Mutations in a nanobody against a Rap1a immunity protein domain

The target is a Rap1a immunity protein domain-containing protein from unclassified Hydrogenophilales.

Target sequence: MNIIKKTIAAIVIAAASMPTQAEFVTGNQLANDLRERAKYETGNGGLTYGAISSSGFISGVADFANDGKHVCFPEATTSGQVNAVVTKYVLDNPQDWNESAVDLVYMAIREAFPCKKKGAK

Starting nanobody, numbered sequentially along the chain: QVQLVETGGGLVQPGGSLKLSCAASGSTKFLGVMGWYRQAPGKQRELVATMYGDDPANSEDSVKGRFTISRDNAKNTVYLQMNSLKPEDTAVYYCNARPLFSRDQQYWGQGTQVTVSS

Modelled complex:
Amino acid sequence: MNIIKKTIAAIVIAAASMPTQAEFVTGNQLANDLRERAKYETGNGGLTYGAISSSGFISGVADFANDGKHVCFPEATTSGQVNAVVTKYVLDNPQDWNESAVDLVYMAIREAFPCKKKGAK
Amino acid sequence: QVQLVETGGGLVQPGGSLKLSCAASGSTKFLGVMGWYRQAPGKQRELVATMYGDDPANSEDSVKGRFTISRDNAKNTVYLQMNSLKPEDTAVYYCNARPLFSRDQQYWGQGTQVTVSS
């Protein structure tokens, strides 16, 4: 009497569901990209894709944030200036790298380019 | 880590008023949204009112005109002024706080009971 052996491949599917992304760029990833950009700009490293793309990310957030209500860019403000302000904020505040990249960029922009007060608190 | 502490709940007669407070402590720098939710017995938790920075946001229609949200950023505290209270406002009221953009870093208080009864 032959025993029919069924080989069942146990597929260990470790939570096969794809995570629903609430953010596409983490604060740690942005900080890393900006450190690599800083190394490149001082001749201490090569140019990375992350360093190149971080300028576009920052500019995109800046364009979205430019509402004339919470953020007020002076007329002569350039994307280079905004990138420099954000880079300084991020690299000076490593305690904040656990925040999302968009929240970091927005915080930097809002601190540097606030709208004038109207006497309300 | 962020901690939220609600105060100001209690028992009140119909037509009465209460003011809820929610004080945030800990790493509060990135708390761009604060608001109030409520959960009545046997119901899902529902939004009451939110505040984006200094900008009041939408309230539920059932509380519009009766409840007013406000915020004191110096104290990291959000308030809910509740007027013309009705028995159907009876619930546990929860404070919520989060960053402006990330949804993964929400914080909840333990809740405060509001009971509107004769």
């Amino acid at each position: 009497m032959n025993i029919i052996k069924k080989t069942i491949a146990a597929i260990v599917i470790a939570a096969a569901s794809m995570p629903t992304q609430a953010e596409f760029v983490t604060g740690n990833q942005l900080a890393n990209d900006l450190r690599e950009r800083a190394k490149y700009e001082t001749g201490n490293g090569g140019l990375t894709y992350g360093a190149i793309s971080s300028s576009g990310f920052i500019s995109g957030v800046a364009d979205f944030a430019n509402d004339g209500k919470h953020v007020c860019f002076p007329e002569a403000t350039t994307s280079g200036q905004v990138n420099a302000v954000v880079t300084k904020y991020v690299l000076d505040n490593p305690q904040d790298w656990n925040e999302s990249a968009v929240d970091l960029v927005y915080m930097a922009i809002r601190e540097a380019f606030p709208c004038k007060k109207k006497g309300a608190k | 880590q962020v901690q939220l502490v609600e105060t100001g709940g209690g028992l009140v007669q119909p037509g009465g008023s209460l003011k809820l407070s929610c004080a945030a402590s800990g790493s509060t720098k990135f708390l761009g949204v604060m608001g109030w939710y409520r959960q009545a017995p046997g119901k899902q938790r529902e939004l009451v009112a939110t505040m984006y920075g200094d900008d009041p946001a939408n309230s539920e229609d059932s509380v519009k005109g009766r409840f007013t949200i406000s915020r004191d950023n110096a104290k990291n505290t959000v308030y809910l002024q509740m007027n013309s209270l009705k028995p159907e406002d009876t619930a546990v009221y929860y404070c919520n706080a989060r960053p402006l953009f990330s949804r993964d870093q929400q914080y909840w208080g333990q809740g405060t009971q509001v009971t509107v009864s004769s």

Every structure here, and every gain, loss or tie in binding, is computed rather than measured.

Mutant 1. Predicted affinity for F30→K/D55→V drops sharply. In the starting design, CDR1 residue F30 lies against target D96, E99, D103, L104 and M107, while CDR2 residue D55 forms a salt bridge with target K69 and a hydrogen bond with H70. The mutant has no reliable pose. Losing either the ring or the charge pair could be responsible, and the starting design remains the running best.

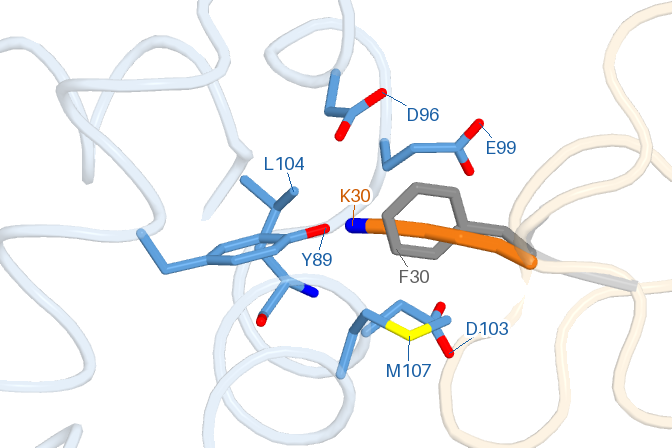
F30→K laid onto the earlier pose near target D96, L104 and M107, with the old side chain gray, the new one orange and target residues blue. The close-ups each come from a single predicted structure, whose polar contacts are dashed; the description keeps to bonds found in a majority of the models.

Mutant 2. Flagging K29→S/D55→G: probably much looser than the running best. Binder K29, in CDR1, pairs with target D96, hydrogen-bonds to Y89 and touches M107. Serine is short and uncharged, and glycine has no side chain to offer target K69. No convincing complex emerges, plausibly because both salt bridges go at once.

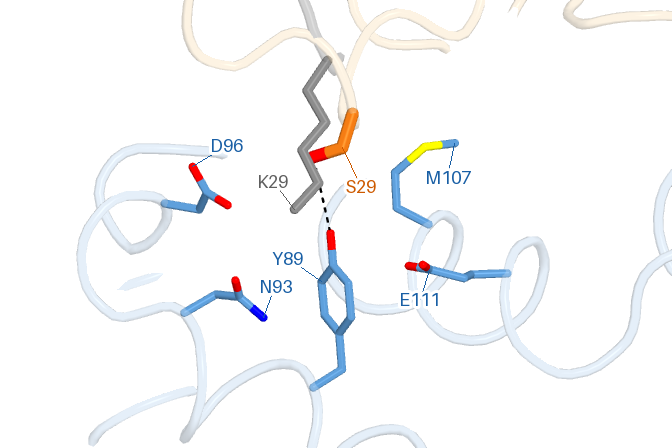
K29→S beside target Y89, D96 and M107.

Mutant 3. Status of K29→F/L100→Y: predicted affinity diminished versus the running best. Binder F29 rests on target Y89 and M107 but lacks the lysine's polar bonds. In CDR3, Y100 keeps the leucine's backbone hydrogen bond to target D103 and contact with Y106, adding M107 and a hydrogen bond to R110. Binder Q105 gains contact with target E99, while D55 loses its bridge to K69. The extra packing apparently cannot repay the lost charge pairs.

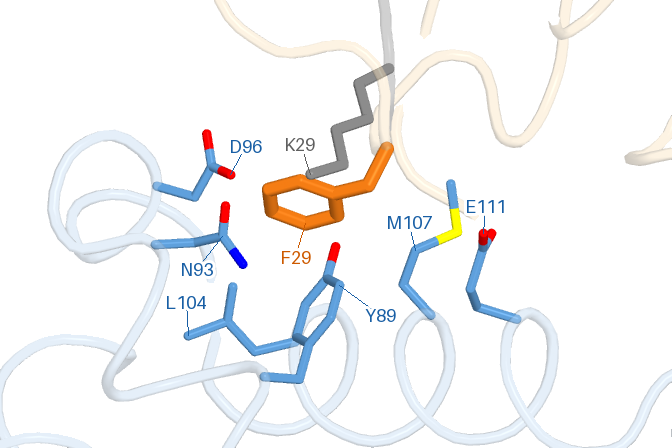
K29→F beside target Y89, D96 and M107.

Mutant 4. Judged against the running best, the modelled hold of F30→W/S102→I on the target is far looser. Tryptophan needs more room than binder F30, and isoleucine adds a branch at CDR3 residue S102, whose backbone bonds to target D103. Crowding at either site is conceivable, but there is no dependable pose to check.

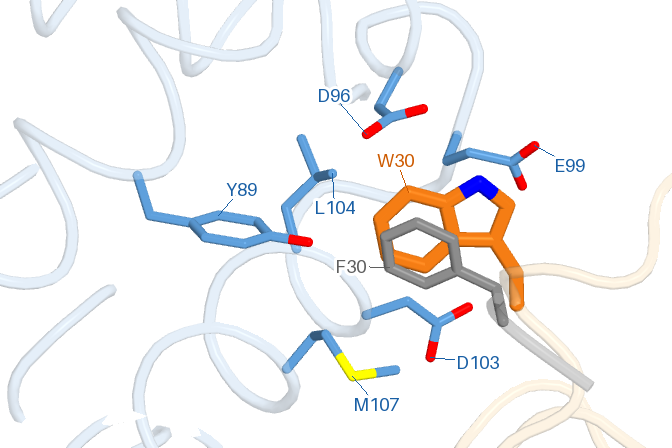
F30→W among target D96, E99, L104 and M107.

Mutant 5. Predicted affinity for K29→M/R103→P goes down steeply. Methionine cannot replace binder K29's bonds to target Y89 and D96. Binder R103 has no persistent target contact, but proline restricts the backbone and might distort CDR3 beside the residues that bond to target D103. The placement of the mutant is uncertain.

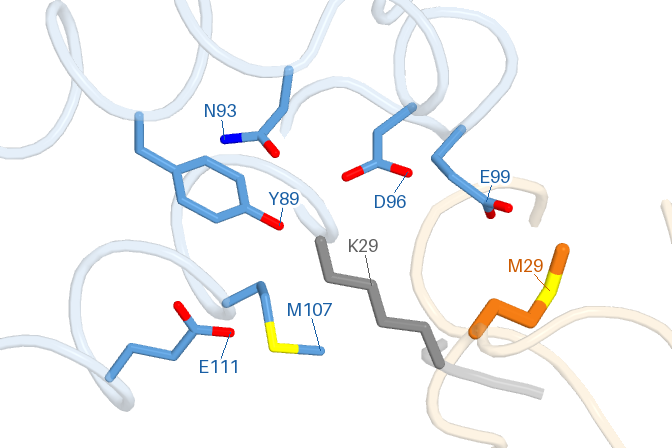
K29→M laid onto the earlier pose near target Y89, D96 and M107.

Mutant 6. Flagging D55→M/L100→M: probably looser than the running best. Binder M100 reproduces the leucine's contacts with target D103 and Y106. Binder M55 merely leans on target H70, giving up the aspartate's hydrogen bond there and its salt bridge to K69. That loss is the likelier cause, suggesting that this target loop prefers an acidic partner.

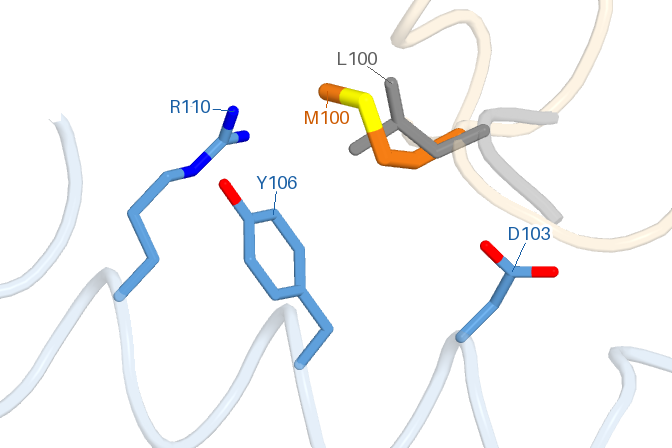
L100→M beside target D103, Y106 and R110.

Mutant 7. Status of D104→E/Q105→R: predicted affinity improved over the running best. Binder D104 only grazes target A22, whereas the longer E104 lies against Q21, albeit near the like-charged E23. Binder R105 keeps the glutamine's hydrogen bond to the target N98 backbone, packs against N98 and E99, and forms a salt bridge with E23. A positive charge seems well suited to these acidic loops, though either mutation may contribute. Both carry forward.

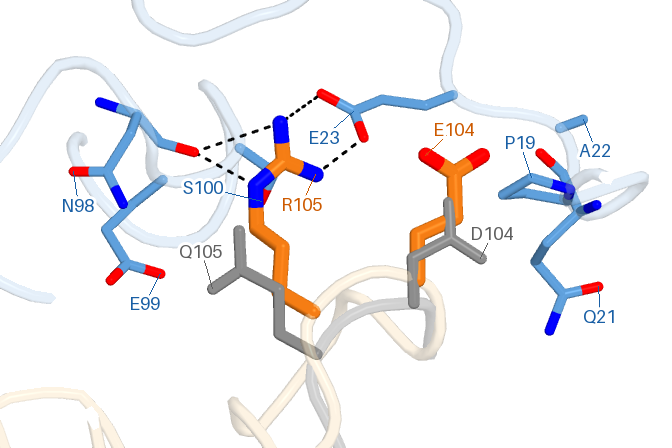
D104→E/Q105→R near target Q21, E23, N98 and E99.

Mutant 8. Against the running best, F30→D/R105→F is computed to hold the target far more loosely. Aspartate at binder position 30 puts a negative charge where the ring met target D96, E99 and D103, inviting repulsion. Phenylalanine at 105 cannot keep the arginine's bridge to target E23. No trustworthy pose is available to separate these effects.

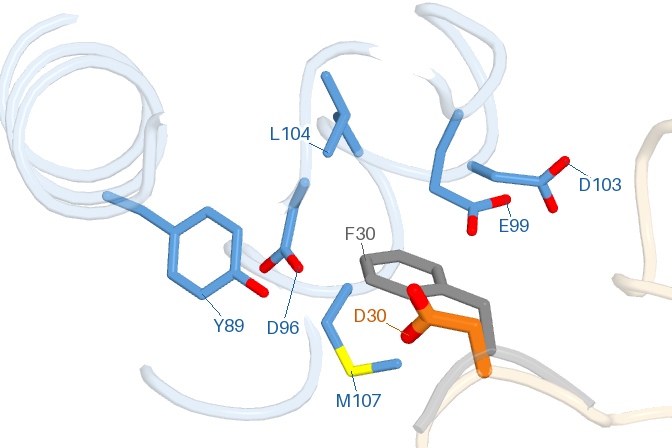
F30→D laid onto the earlier pose near target D96, E99 and D103.

Mutant 9. Predicted affinity for K29→R/F101→L stays about the same. Binder R29 preserves the bonds to target Y89 and D96 but loses M107. In CDR3, L101 keeps the backbone bond to target D103 and packing with V102 and Y106, while losing the ring's packing with F64 and D103. Nearby, binder P99 and S102 add contacts with target D103, and L100 reaches R110. Conserving charge and hydrophobicity appears sufficient here, but the running best is unchanged.

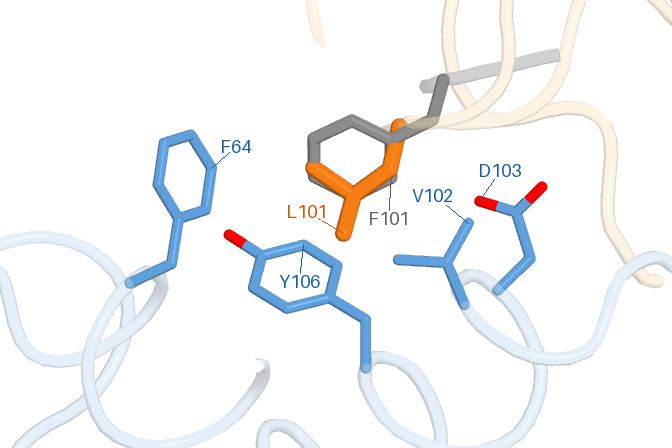
F101→L among target F64, V102, D103 and Y106.

Mutant 10. Flagging P99→V/F101→R: probably far looser than the running best. Binder P99 only brushes target E99 and D103, though its rigidity may help shape CDR3. Arginine at 101 brings a charge to the largely nonpolar patch of target F64, V102 and Y106. Either could explain why the model settles on no clear pose.

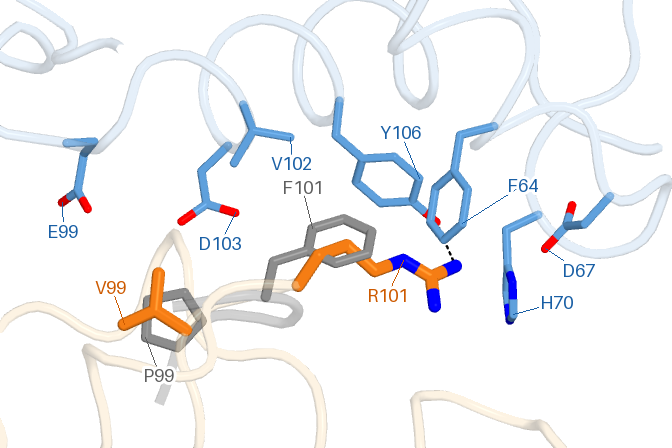
P99→V/F101→R near target F64, V102, D103 and Y106.

Mutant 11. Status of E104→D/R105→W: predicted affinity diminished versus the running best. Binder D104 loses contact with target Q21 and remains near the negative E23. Binder W105 finds no stable partner, forfeiting the arginine's contacts with target E23, N98 and E99. Position 105 loses more, so the tryptophan is the stronger suspect.

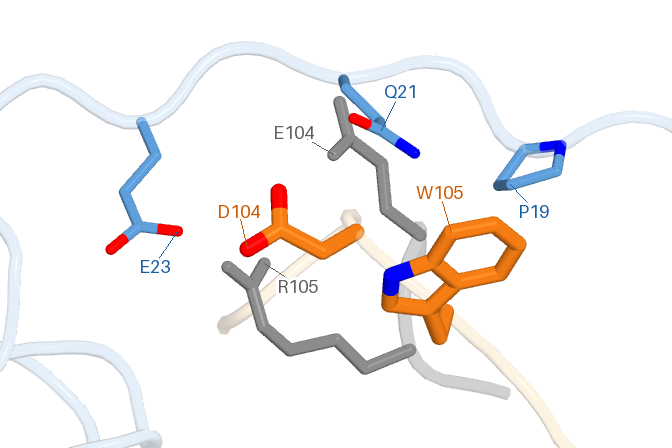
E104→D/R105→W near target P19, Q21 and E23, with the old binder laid onto the new pose.

Mutant 12. Judged against the running best, the predicted hold of F30→R/P99→Y is much looser. Arginine at binder position 30 might seem to suit target D96, E99 and D103, but it is a poor substitute for a ring against L104 and M107. Tyrosine also adds bulk where binder P99 makes little contact. With the pose unresolved, both explanations remain tentative.

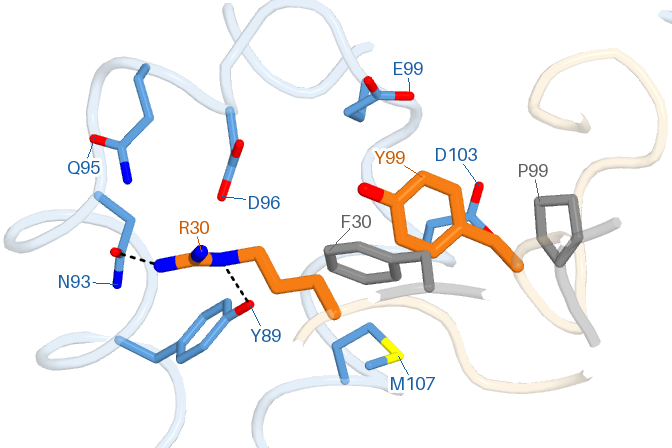
F30→R/P99→Y near target D96, E99, D103 and M107.

Mutant 13. Predicted affinity for G53→L/S102→K goes up. In CDR2, G53 has no lasting target contact, while L53 reaches target H70 and R110. Binder K102 retains the backbone bond to target D103, packs against E23 and S100, and forms a salt bridge with E23. The pose shifts: binder E104 gains a hydrogen bond to the target Q21 backbone, and R105 loses its packing with E99. New packing and charge complementarity may both help, and the pair joins the running best.

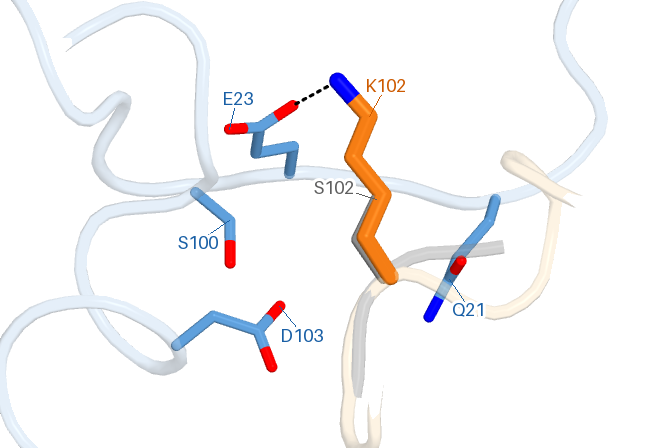
S102→K beside target Q21, E23, S100 and D103.

Mutant 14. Flagging L53→I/F101→Y: probably much looser than the running best. Isoleucine moves the branch point of the binder side chain lying against target H70 and R110. Tyrosine adds a hydroxyl to binder F101, whose ring sits among target F64, V102 and Y106. That such small changes leave no credible pose may indicate a close fit, but the contacts do not say where.

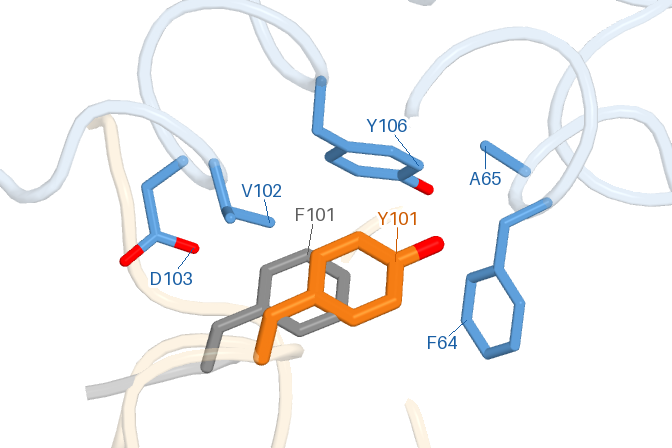
F101→Y among target F64, A65, V102 and Y106.

Mutant 15. Status of K29→M/K102→Y: modelled affinity diminished versus the running best. Binder M29 touches target Y89 without the lysine's bonds to Y89 and D96. Binder Y102 keeps the backbone bond to target D103 and lies against Q21, E23 and S100, but cannot form the E23 salt bridge. Binder D54 gains a bridge to target R110, and P99 and R105 add packing, apparently too little to offset the lost positive charges.

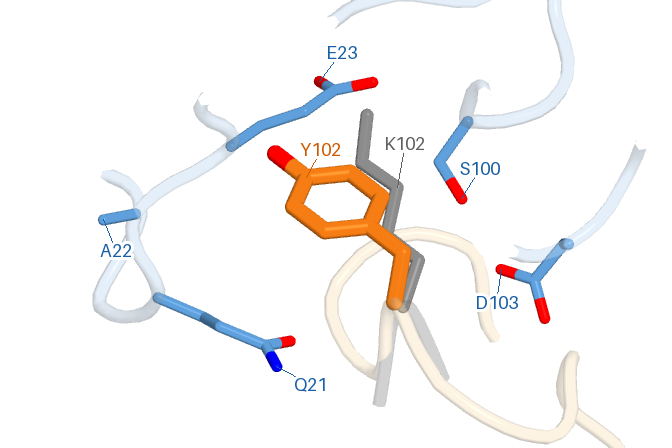
K102→Y beside target Q21, E23, S100 and D103.

Mutant 16. Compared with the running best, F30→Y/F101→K has a far looser computed hold on the target. The binder gains a hydroxyl at the site bordered by target L104 and M107, and a charge at the site lined by F64, V102 and Y106. No reliable complex results, consistent with at least one of these sites needing a nonpolar side chain.

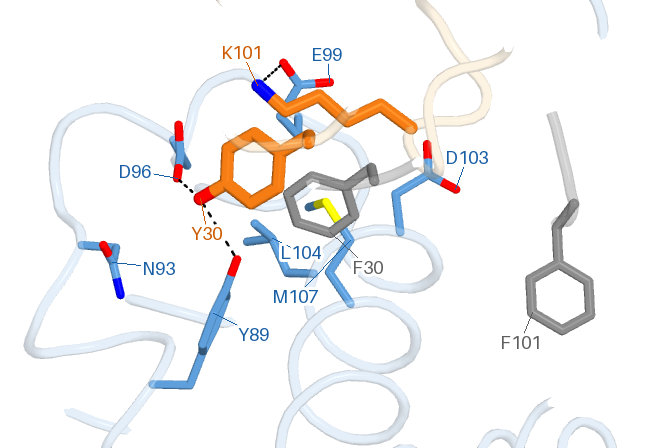
F30→Y/F101→K, with target D96, D103, L104 and M107 drawn.

Mutant 17. Predicted affinity for F30→G/K102→S falls sharply. Glycine removes the binder ring that covers target L104 and M107, and serine gives up the bridge to target E23. The mutant cannot be placed with confidence. Earlier designs have a defined pose with S102, so suspicion falls mainly on G30.

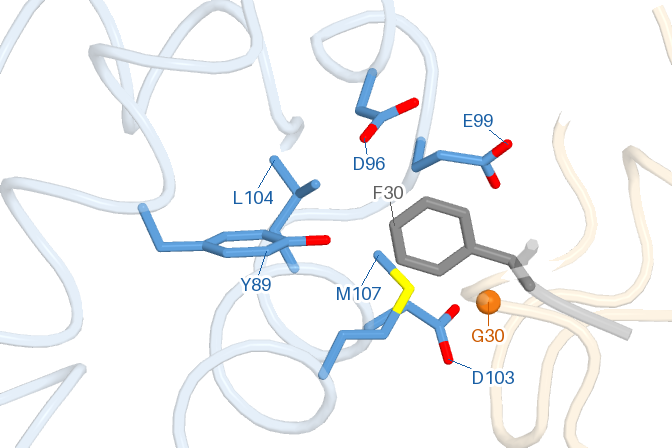
F30→G among target D96, E99, L104 and M107.

Mutant 18. Flagging L53→Q/K102→R: probably looser than the running best. Binder R102 keeps the lysine's contacts, including the bridge to target E23. Binder Q53 still touches target H70 and trades packing against R110 for hydrogen bonds to R110 and Y106. Binder K29 shifts its packing from target D96 to Y89, and E104 loses its bond to the Q21 backbone. The contacts give no clear cause, though the new hydrogen bonds may not repay the cost of shedding water.

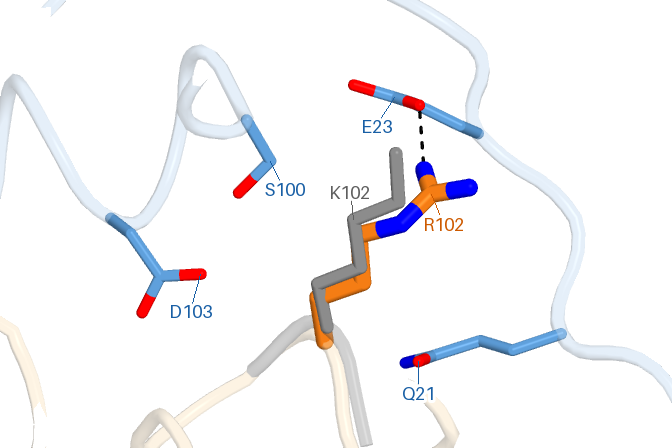
K102→R beside target Q21, E23, S100 and D103.

Mutant 19. Status of M34→R/E104→D: predicted affinity improved over the running best. Neither methionine nor arginine at CDR1 position 34 makes sustained contact with the target. Binder D104 keeps its contacts with target Q21 and adds T20. Binder K102 gains a bond to the Q21 backbone, while K29 loses some packing with target D96. Aspartate may suit the shifted pose, and its earlier pairing with W105 says little about it alone, but an indirect effect of R34 is also possible. Both mutations are kept.

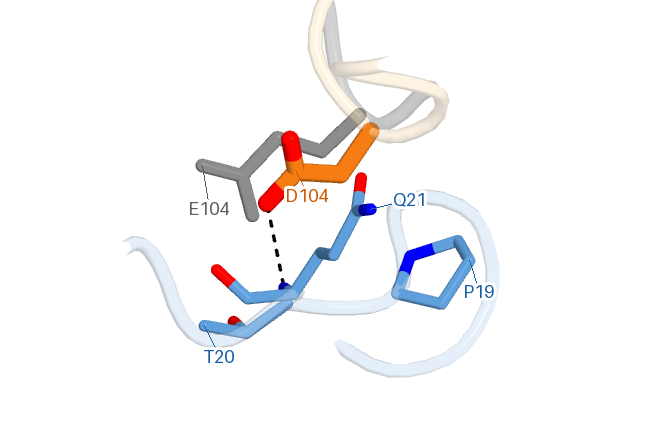
E104→D beside target P19, T20 and Q21.

Mutant 19 is the best design overall, with a confidently modelled interface and far better predicted binding than the start. It carries M34→R/G53→L/S102→K/Q105→R, and position 104 is back to aspartate.

Final sequence: QVQLVETGGGLVQPGGSLKLSCAASGSTKFLGVRGWYRQAPGKQRELVATMYLDDPANSEDSVKGRFTISRDNAKNTVYLQMNSLKPEDTAVYYCNARPLFKRDRQYWGQGTQVTVSS

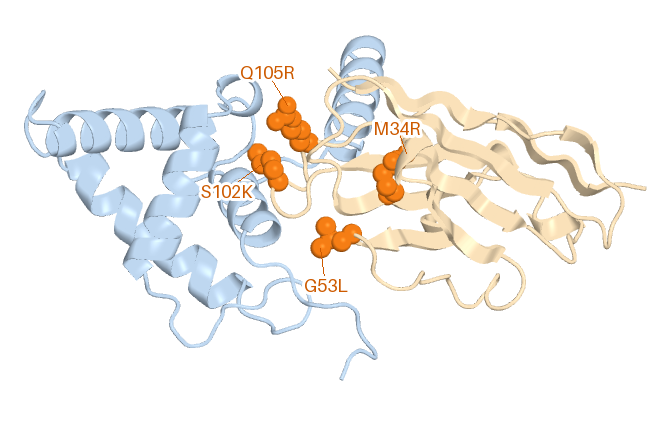
The final complex, with the target pale blue, the binder pale orange and side chains that differ from the start as orange spheres.

The predictions favor a hydrophobic core flanked by matched charges, although every mutant pairs two mutations, so single-position preferences are inferences. Binder F30 covers target L104 and M107, and every mutant replacing it, even with another aromatic, fares far worse. Position 101 favors phenylalanine against target V102 and Y106, with leucine apparently tolerated. L100 also lies against target Y106, L53 meets H70 and R110, and the backbone of binder residues 100 to 102 hydrogen-bonds to target D103.

Around that core, the predictions favor lysine or arginine at binder position 29 for target Y89 and D96, and aspartate at 55 for K69 and H70. Positive side chains suit the target's acidic loops: in the final model, binder K102 packs against E23 and S100, while R105 bridges to E99 and bonds to the N98 backbone. Binder residues 101 to 104 also hydrogen-bond with target Q21.

The changes they disfavor are replacing F30, putting polar or charged groups at 101, and removing the charges at 29, 55, 102 or 105. Replacing P99 or introducing proline at 103 also looks risky, on thinner evidence.